The target is PTS Man IIA from Lactobacillus, a component of a mannose-family sugar uptake system; the sequence shown may be a single domain of the protein.

Target sequence: MKQIVIISHKTLARGMAETVKFFAGNIENIHYLCAYEDGKNEFPIRELTKLINSFNEQDQVFLLTDLLGGSVNQNCSQLIKRKNINVITGVNLALVLSITLDPSNQLKKQKIQELIAQAKNQIVYMNDYESGNESDDE

Starting binder, a 66-residue minibinder: SDPRVETTFKLFKRVVEVRKKGGFNPEAVRIMLESFKNVASLKGSEEDLKKIEEAKKLFEDYLESQ

Backbone model:
């Protein structure tokens, strides 16, 4: 089974998890941690580790973080040494949906890279994207 | 075809599949249909535009499955 853990500065992870559940339904393999809420200044490494250790040994774990190089990403990246841990940062809704909704129990590295590329193409400057409104312009 | 059309179609189909098995939510499925349909209408090839009819049928089948 894939286990998806969204971790963020503040409430971003909760909002993203709730939005994914709106589309995907009540699924048991989506989790979130909102770091630094309510004046807290410590990354919740013990809570994260406890959650990961509660998963089945065979589960593939995705740690999906917000800011590349931020403290959430850096703390999660310490776990890359574990063979079942996959860390991806700078995530958007399309990426989280694509990983969550893929029917496979395991994603190989090449597939993970394909999903990242597909998610990147969902960030669009809509002012240039509109095709029906550009008929006679340069 | 435009990769963005392909991605939105795939996401729509995935949502239909999971929502058939987990709790009826035609609003969530309809939103994904509209996302795909709008992207395909703006950037889709003729082949992609034909997928709009497939997507509408999948949505109708979803509504009838409940």

The site is largely helical. It includes the target's aromatic pair Phe22 and Phe23 with the adjoining Ala24 and Gly25, a hydrophobic patch at Leu97 and Leu101, and a more polar stretch from Gln118 to Glu130. The binder meets it with its first two helices.

All structures and binding outcomes here are computational estimates, and none has been measured. Mutations are always in the binder, and each design is compared with the template, the best design up to that point.

Problem. The binder's Lys43, in helix 2, rests against the target's Tyr129 and hydrogen-bonds to its backbone. Does K43V leave predicted binding intact?

Solution. Yes, and it improves it. Val43 gives up the hydrogen bond but stays against Tyr129, which now hydrogen-bonds with the binder's Arg4. A few packing contacts elsewhere are lost. A short nonpolar side chain may suit the tyrosine ring while costing less to immobilize than a flexible lysine. K43V enters the template.

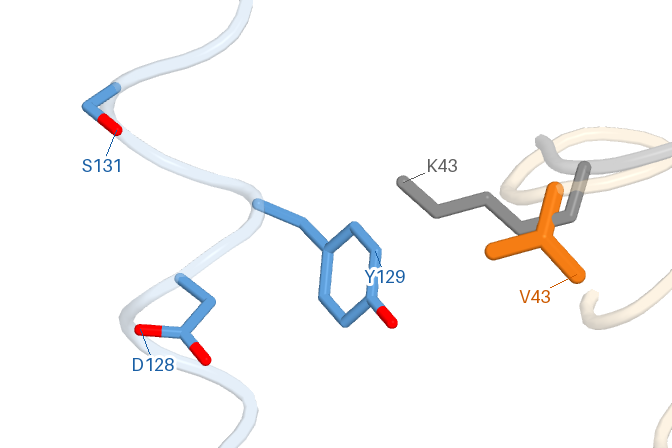
K43V near the target's Asp128, Tyr129 and Ser131, with the old side chain in gray, the new one in orange and target residues in blue. Dashes in these pictures mark polar contacts in a single prediction; the description keeps to bonds found in a majority of the models.

Problem. In the binder's helix 1, Arg4 contacts the target's Asn121 and hydrogen-bonds to Tyr129, Val15 touches Phe23, and Arg19 bonds to the Phe22 backbone. Its Leu42, in helix 2, lies against Tyr129. True or false: R4P + V15A + R19T + L42K is predicted to bind less tightly than the template.

Solution. True, and by a wide margin. The binder can no longer be placed reliably, so its new contacts are unknown. Losing both arginines and weakening nonpolar packing could all contribute, but no single mutation can be blamed.

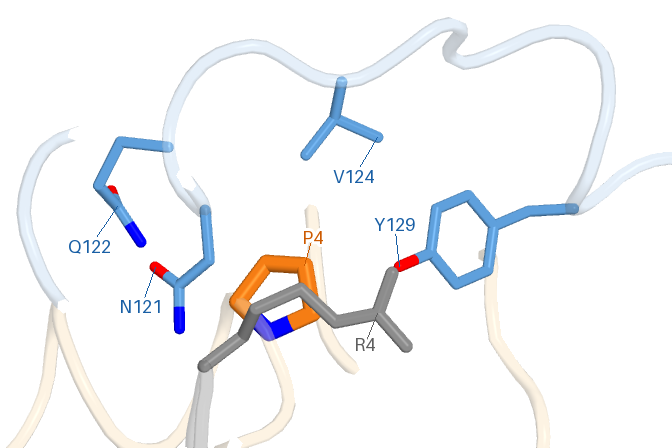
R4P with the target's Asn121, Gln122, Val124 and Tyr129.

Problem. The binder's Arg14, in helix 1, lies across the target's Leu101 and Pro103. I need a binder at least as good as the template. Does R14Q clear that bar?

Solution. Yes, it is predicted to surpass it. Gln14 keeps only the Leu101 contact, so added packing does not explain the gain. The arginine had no salt bridge here, and a neutral side chain may sit more comfortably beside a nonpolar surface. R14Q is carried forward.

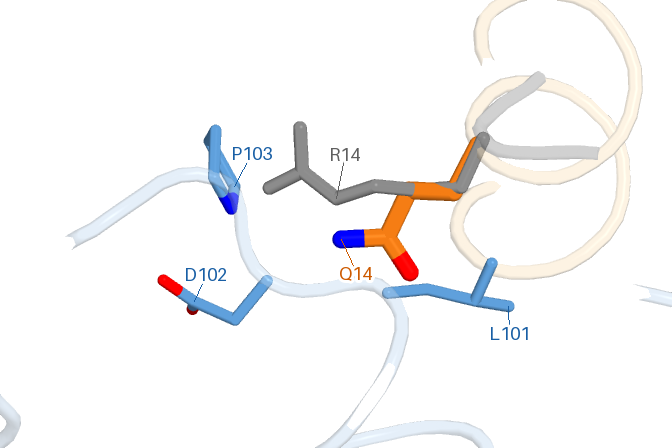
R14Q beside the target's Leu101, Asp102 and Pro103.

Problem. The binder's Lys10, in helix 1, hydrogen-bonds to the target's Gln118, and its Gly22, in the loop that follows, only grazes the target's Gly25. Rate K10R + G22N: helps, hurts, or neutral?

Solution. It helps predicted binding. Arg10 hydrogen-bonds to the target's Ser98 as well as Gln118, as its broad guanidinium group allows. The binder's Asn22 bonds to the target's Ala24 backbone, nestles against Gly25 and Asn26, and forms a backbone-to-backbone hydrogen bond with Asn26. The binder's Arg19 also settles against Ala24 and Gly25. Either mutation could account for the gain, and both join the template.

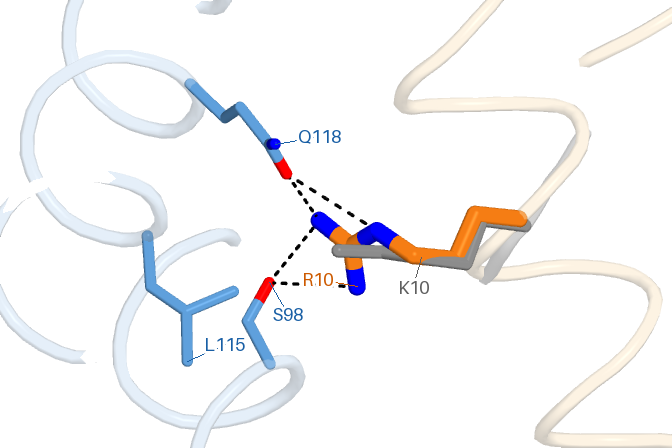
K10R with the target's Ser98, Leu115 and Gln118.

Problem. The binder's Arg19 now bonds to the target's Phe22 backbone and touches Ala24 and Gly25, while its loop residue Asn25 just brushes Phe22. Is R19Q + N25D expected to be a stronger binder?

Solution. No, it is predicted to be weaker. Gln19 bonds to the backbones of the target's Phe22 and Phe23 but loses the packing on Ala24 and Gly25, and the binder's Glu27 leaves Phe22. Asp25 remains marginal. New hydrogen bonds from the binder's Arg4 and Thr8 to the target's Gln122 do not compensate. The lost packing or the shift toward negative charge may be responsible.

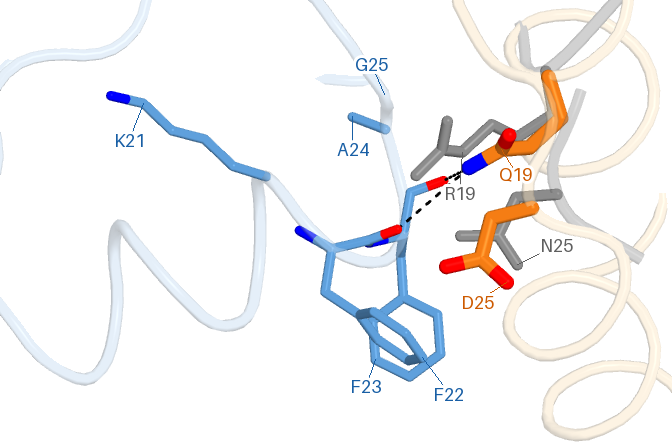
R19Q + N25D near the target's Lys21, Phe22, Phe23, Ala24 and Gly25.

Problem. The binder's Ser45 sits in the loop after helix 2, with no lasting target contact. In deciding which designs to keep, should we expect S45T to bind worse than the template?

Solution. No, it should bind about the same. Thr45 also stays clear of the target, so its extra methyl group probably has nothing to meet. A backbone hydrogen bond appears between the binder's Arg4 and the target's Gln122, without evident benefit. The template keeps serine.

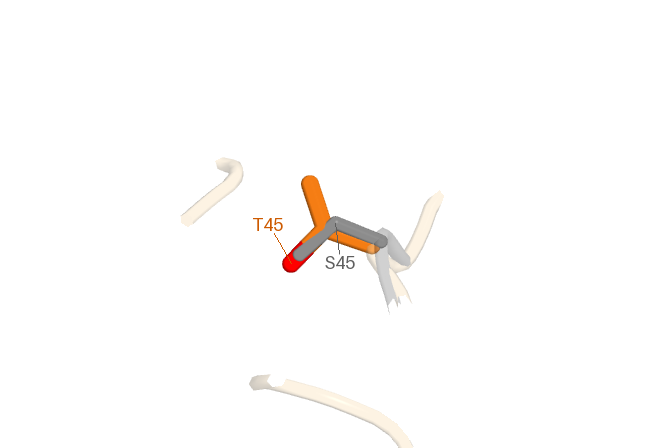
S45T, with no target residue close enough to draw.

Problem. The binder's Glu47, in helix 3, makes no steady contact with the target. Does E47D leave binding intact?

Solution. Yes, predicted binding is essentially untouched. Asp47 keeps the charge and remains away from the interface, which likely explains the indifference. The template is unchanged.

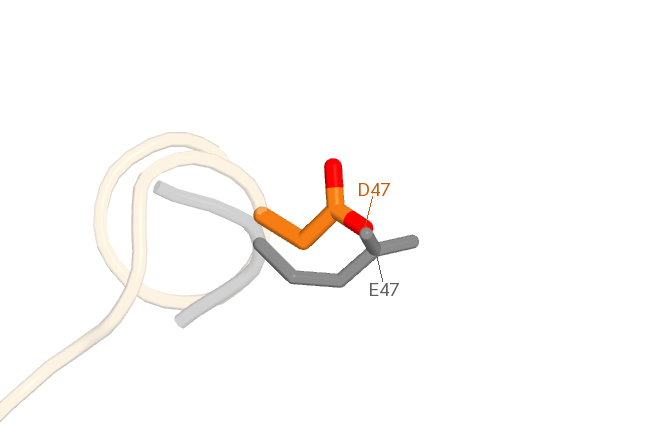
E47D, with no target residue near enough to appear.

Problem. The binder's Gln14 rests on the target's Leu101, and its Arg19 bonds to the Phe22 backbone while touching Ala24 and Gly25. True or false: Q14K + R19Y binds less tightly than the template.

Solution. True; predicted binding falls sharply, and no dependable bound arrangement emerges. Lysine restores a positive charge where removing one helped, and a rigid tyrosine ring may fit poorly against the target's backbone. Both explanations are plausible, and this design cannot separate them.

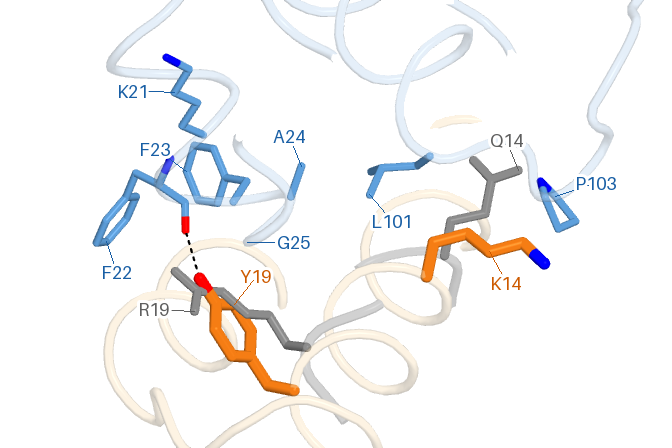
Q14K + R19Y with the target's Lys21 to Gly25, Leu101 and Pro103.

Problem. The binder's Ile31, in helix 2, leans on the target's Phe22 and Phe23. If I need to equal the template at least, does I31T qualify?

Solution. Yes, it matches it in the prediction. Thr31 keeps the Phe23 contact and loses Phe22. Threonine is branched like isoleucine and apparently preserves enough of the fit, suggesting that full bulk is unnecessary here. With no gain, the template retains Ile31.

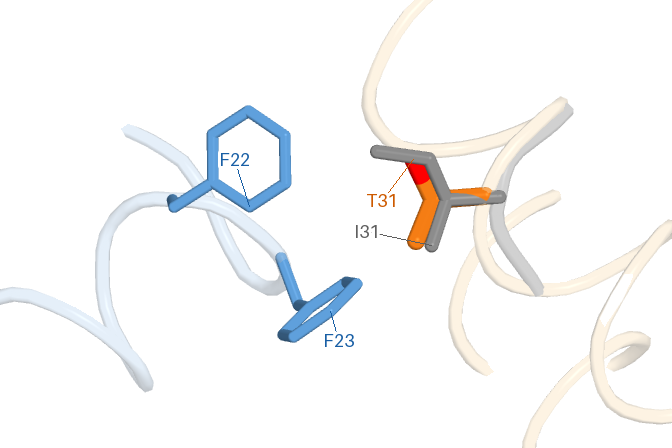
I31T beside the target's Phe22 and Phe23.

Problem. The binder's Arg4 engages the target's Asn121 and Tyr129, Gln14 meets Leu101, Arg19 lies along Phe22, Ala24 and Gly25, and Asn25 skims Phe22. Does R4K + Q14M + R19G + N25S help, hurt, or make no difference?

Solution. It hurts predicted binding badly, leaving the binder's position uncertain. Glycine removes the side chain at 19 and tends to destabilize helices, while lysine offers fewer hydrogen-bond donors than arginine. These are candidate causes only, since the mutations arrive together.

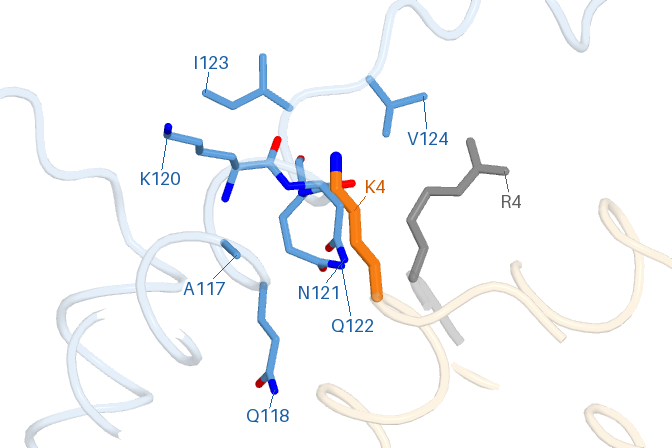
R4K, with the variant laid onto the earlier design's pose, near the target's Ala117, Gln118 and Lys120 to Val124.

Problem. In the binder's helix 1, Val15 now only grazes the target's Phe23 and Leu101, and Val18 contacts Ala24 and Leu101. In helix 2, Ile31 meets Phe22 and Phe23, and Leu42 meets Tyr129. Is V15T + V18A + I31V + L42R a stronger binder?

Solution. Yes, it is modelled as stronger. Arg42 lies along the target's Tyr129 and Glu130, hydrogen-bonds to their backbones and forms a salt bridge with Glu130. Thr15 sits against Phe23, Ala18 keeps Ala24, and Val31 keeps both phenylalanines.

Elsewhere, the binder's Arg19 trades its Ala24 contact for a bond to the target's Lys21 backbone, its Asn22 reaches Ile27, and its Arg4 and Val43 let go of Tyr129. Charge pairing and a closer fit of smaller side chains may both help, though neither is isolated. All four mutations enter the template.

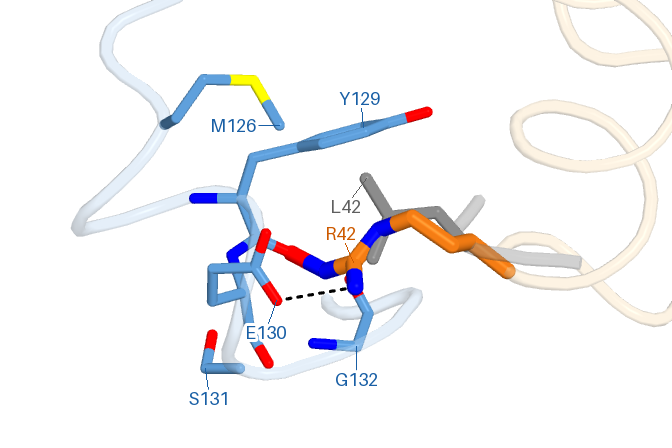
L42R with the target's Met126, Tyr129, Glu130, Ser131 and Gly132.

Problem. The binder's Arg19 bonds to the target's Lys21 and Phe22 backbones, and its Arg42 grips Tyr129 and Glu130. In helix 2, its Glu27 touches Phe22 and its Ala28 touches both phenylalanines. Should R19S + E27W + A28W + R42N bind worse than the template?

Solution. Yes, it is predicted to be far worse, with no trustworthy placement on the target. Tryptophans may overcrowd the phenylalanines, especially where only an alanine stood, and serine and asparagine lack the reach and charge of the arginines. Their separate effects are unknown.

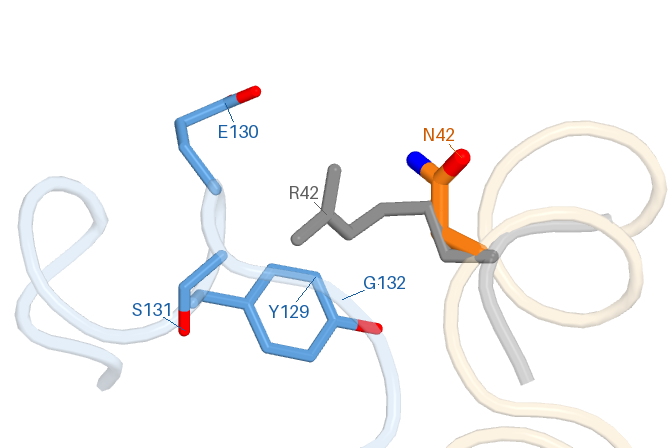
R42N, with the variant superposed on the earlier design's pose, near the target's Tyr129, Glu130, Ser131 and Gly132.

Problem. The binder's Arg19 bonds to the target's Lys21 and Phe22 backbones, its Ala28 and Val31 face Phe22 and Phe23, and its Val43 now has no steady partner. Does R19K + A28S + V31P + V43E leave binding intact?

Solution. No, it severely impairs predicted binding, and the modelled complex is too uncertain to interpret. Proline at 31 is a reasonable suspect, because it removes a backbone hydrogen bond within helix 2 just where it meets the aromatic pair. The other mutations may contribute too.

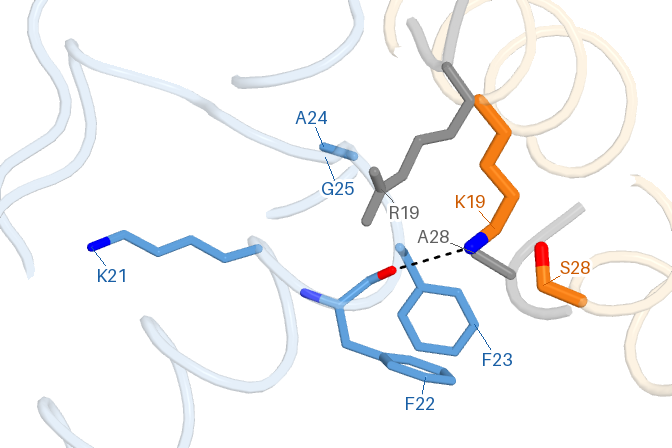
R19K + A28S near the target's Lys21, Phe22, Phe23, Ala24 and Gly25.

Problem. The binder's Arg19 bonds to the target's Lys21 and Phe22 backbones, Ala28 meets the phenylalanines, Val39 in helix 2 brushes Tyr129, and Arg42 pairs with Glu130. True or false: R19M + A28P + V39A + R42L binds less tightly than the template.

Solution. False; computed binding is roughly equal. Met19 touches the target's Ala24, Pro28 keeps both phenylalanines, Ala39 loses contact, and Leu42 rests on Tyr129. The binder's Arg4 gains hydrogen bonds to Tyr129 and the Gln122 backbone, and its Val43 returns to Tyr129.

These contacts may offset the lost polar bonds, so neither Arg19 nor Arg42 appears indispensable. Proline is probably tolerated at 28 because it lies near the start of the helix. The template stays as it is.

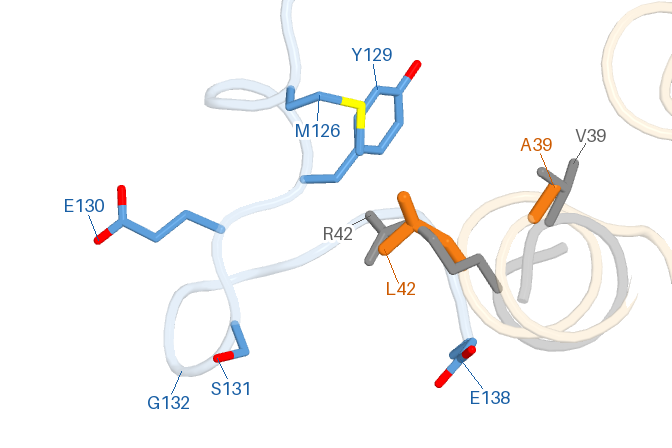
V39A + R42L with the target's Met126, Tyr129 to Gly132, and Glu138.

Problem. The binder's Leu11, in helix 1, sits against the target's Leu97, while its Val43 makes no lasting contact. I want something no worse than the template. Does L11A + V43A meet that standard?

Solution. No, it is predicted to fall short. Ala11 misses the target's Leu97 and only skims Leu101, and Ala43 has no steady partner. Along helix 1, Arg4 loses its packing on the target's Asn121, Thr7 loses Gln122, and Arg10 loses Ser98, although Arg4 gains a salt bridge with Glu134. Removing the leucine is the likelier cause, as it seems to help seat the helix, but it is not tested alone.

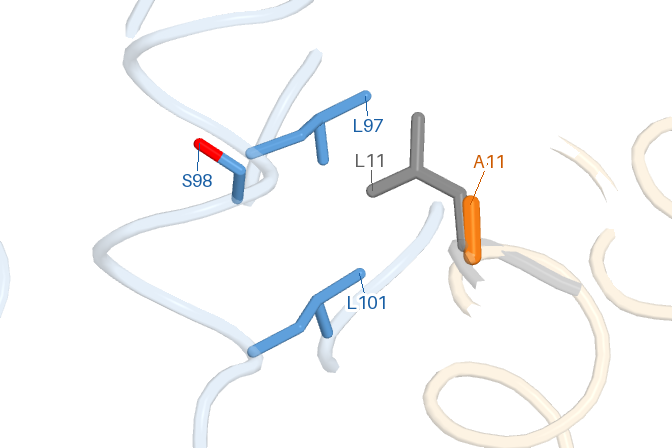
L11A near the target's Leu97, Ser98 and Leu101.

Problem. The binder's loop residue Ser45 still has no steady target contact. Rate S45T on the current template: helps, hurts, or neutral?

Solution. It is predicted to be neutral. Thr45 stays off the target. The binder's Arg4 and Val43 regain Tyr129, and its Arg42 loses some packing on Glu130, but these shifts seem to matter little. Serine is retained.

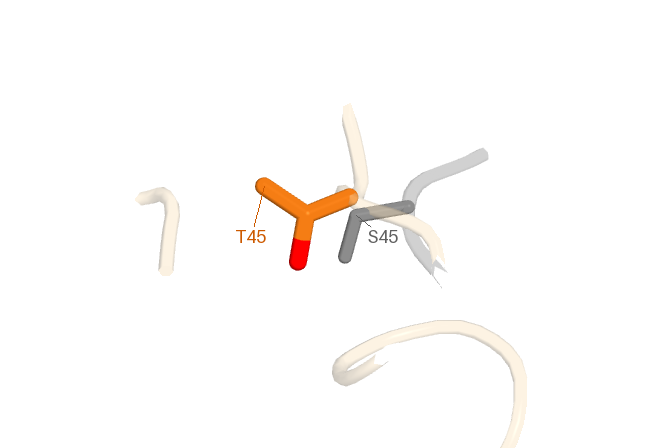
S45T, with no target residue within drawing distance.

The best design overall carries K10R + R14Q + V15T + V18A + G22N + I31V + L42R + K43V. It is predicted to bind far better than the starting design, and its interface is modelled with confidence.

Final binder sequence: SDPRVETTFRLFKQTVEARKKNGFNPEAVRVMLESFKNVASRVGSEEDLKKIEEAKKLFEDYLESQ

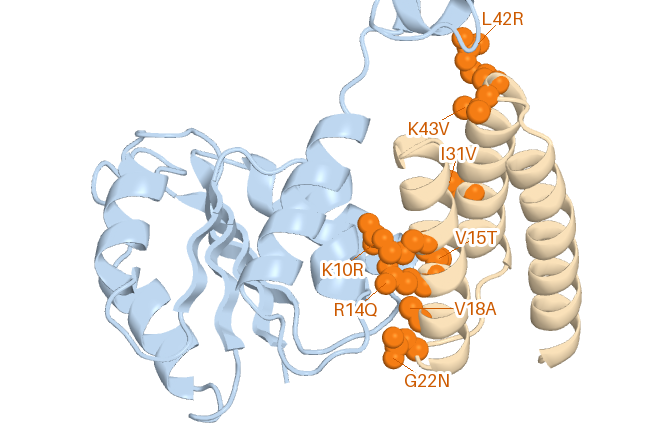
The whole final complex, with the target in pale blue, the binder in pale orange and the side chains that differ from the start as orange spheres.

The predictions favor a compact, mostly nonpolar face against the target's Phe22, Phe23 and Ala24, supplied by the binder's Thr15, Ala18, Ala28, Val31 and Met32, with Glu27 alongside. At the target's leucine patch, they favor a substantial hydrophobic side chain at binder position 11 and a neutral glutamine at 14.

Around this core, they favor hydrogen-bonding side chains: the binder's Arg4 at the target's Asn121, Arg10 at Ser98 and Gln118, and Arg19 and Asn22 along the backbone from Lys21 to Asn26. The binder's Arg42 complements the target's Tyr129 and Glu130. Methionine at 19 and leucine at 42 do about as well in one combination, and valine is preferred to lysine at 43. Conservative changes at 45 and 47 make little difference.

The predictions argue against shrinking Leu11, restoring positive charge at 14, crowding the aromatic pair with tryptophans, placing proline within helix 2 at 31, or putting a short side chain at 19. Most of these cautions come from combined mutations, so they are less certain for any one substitution.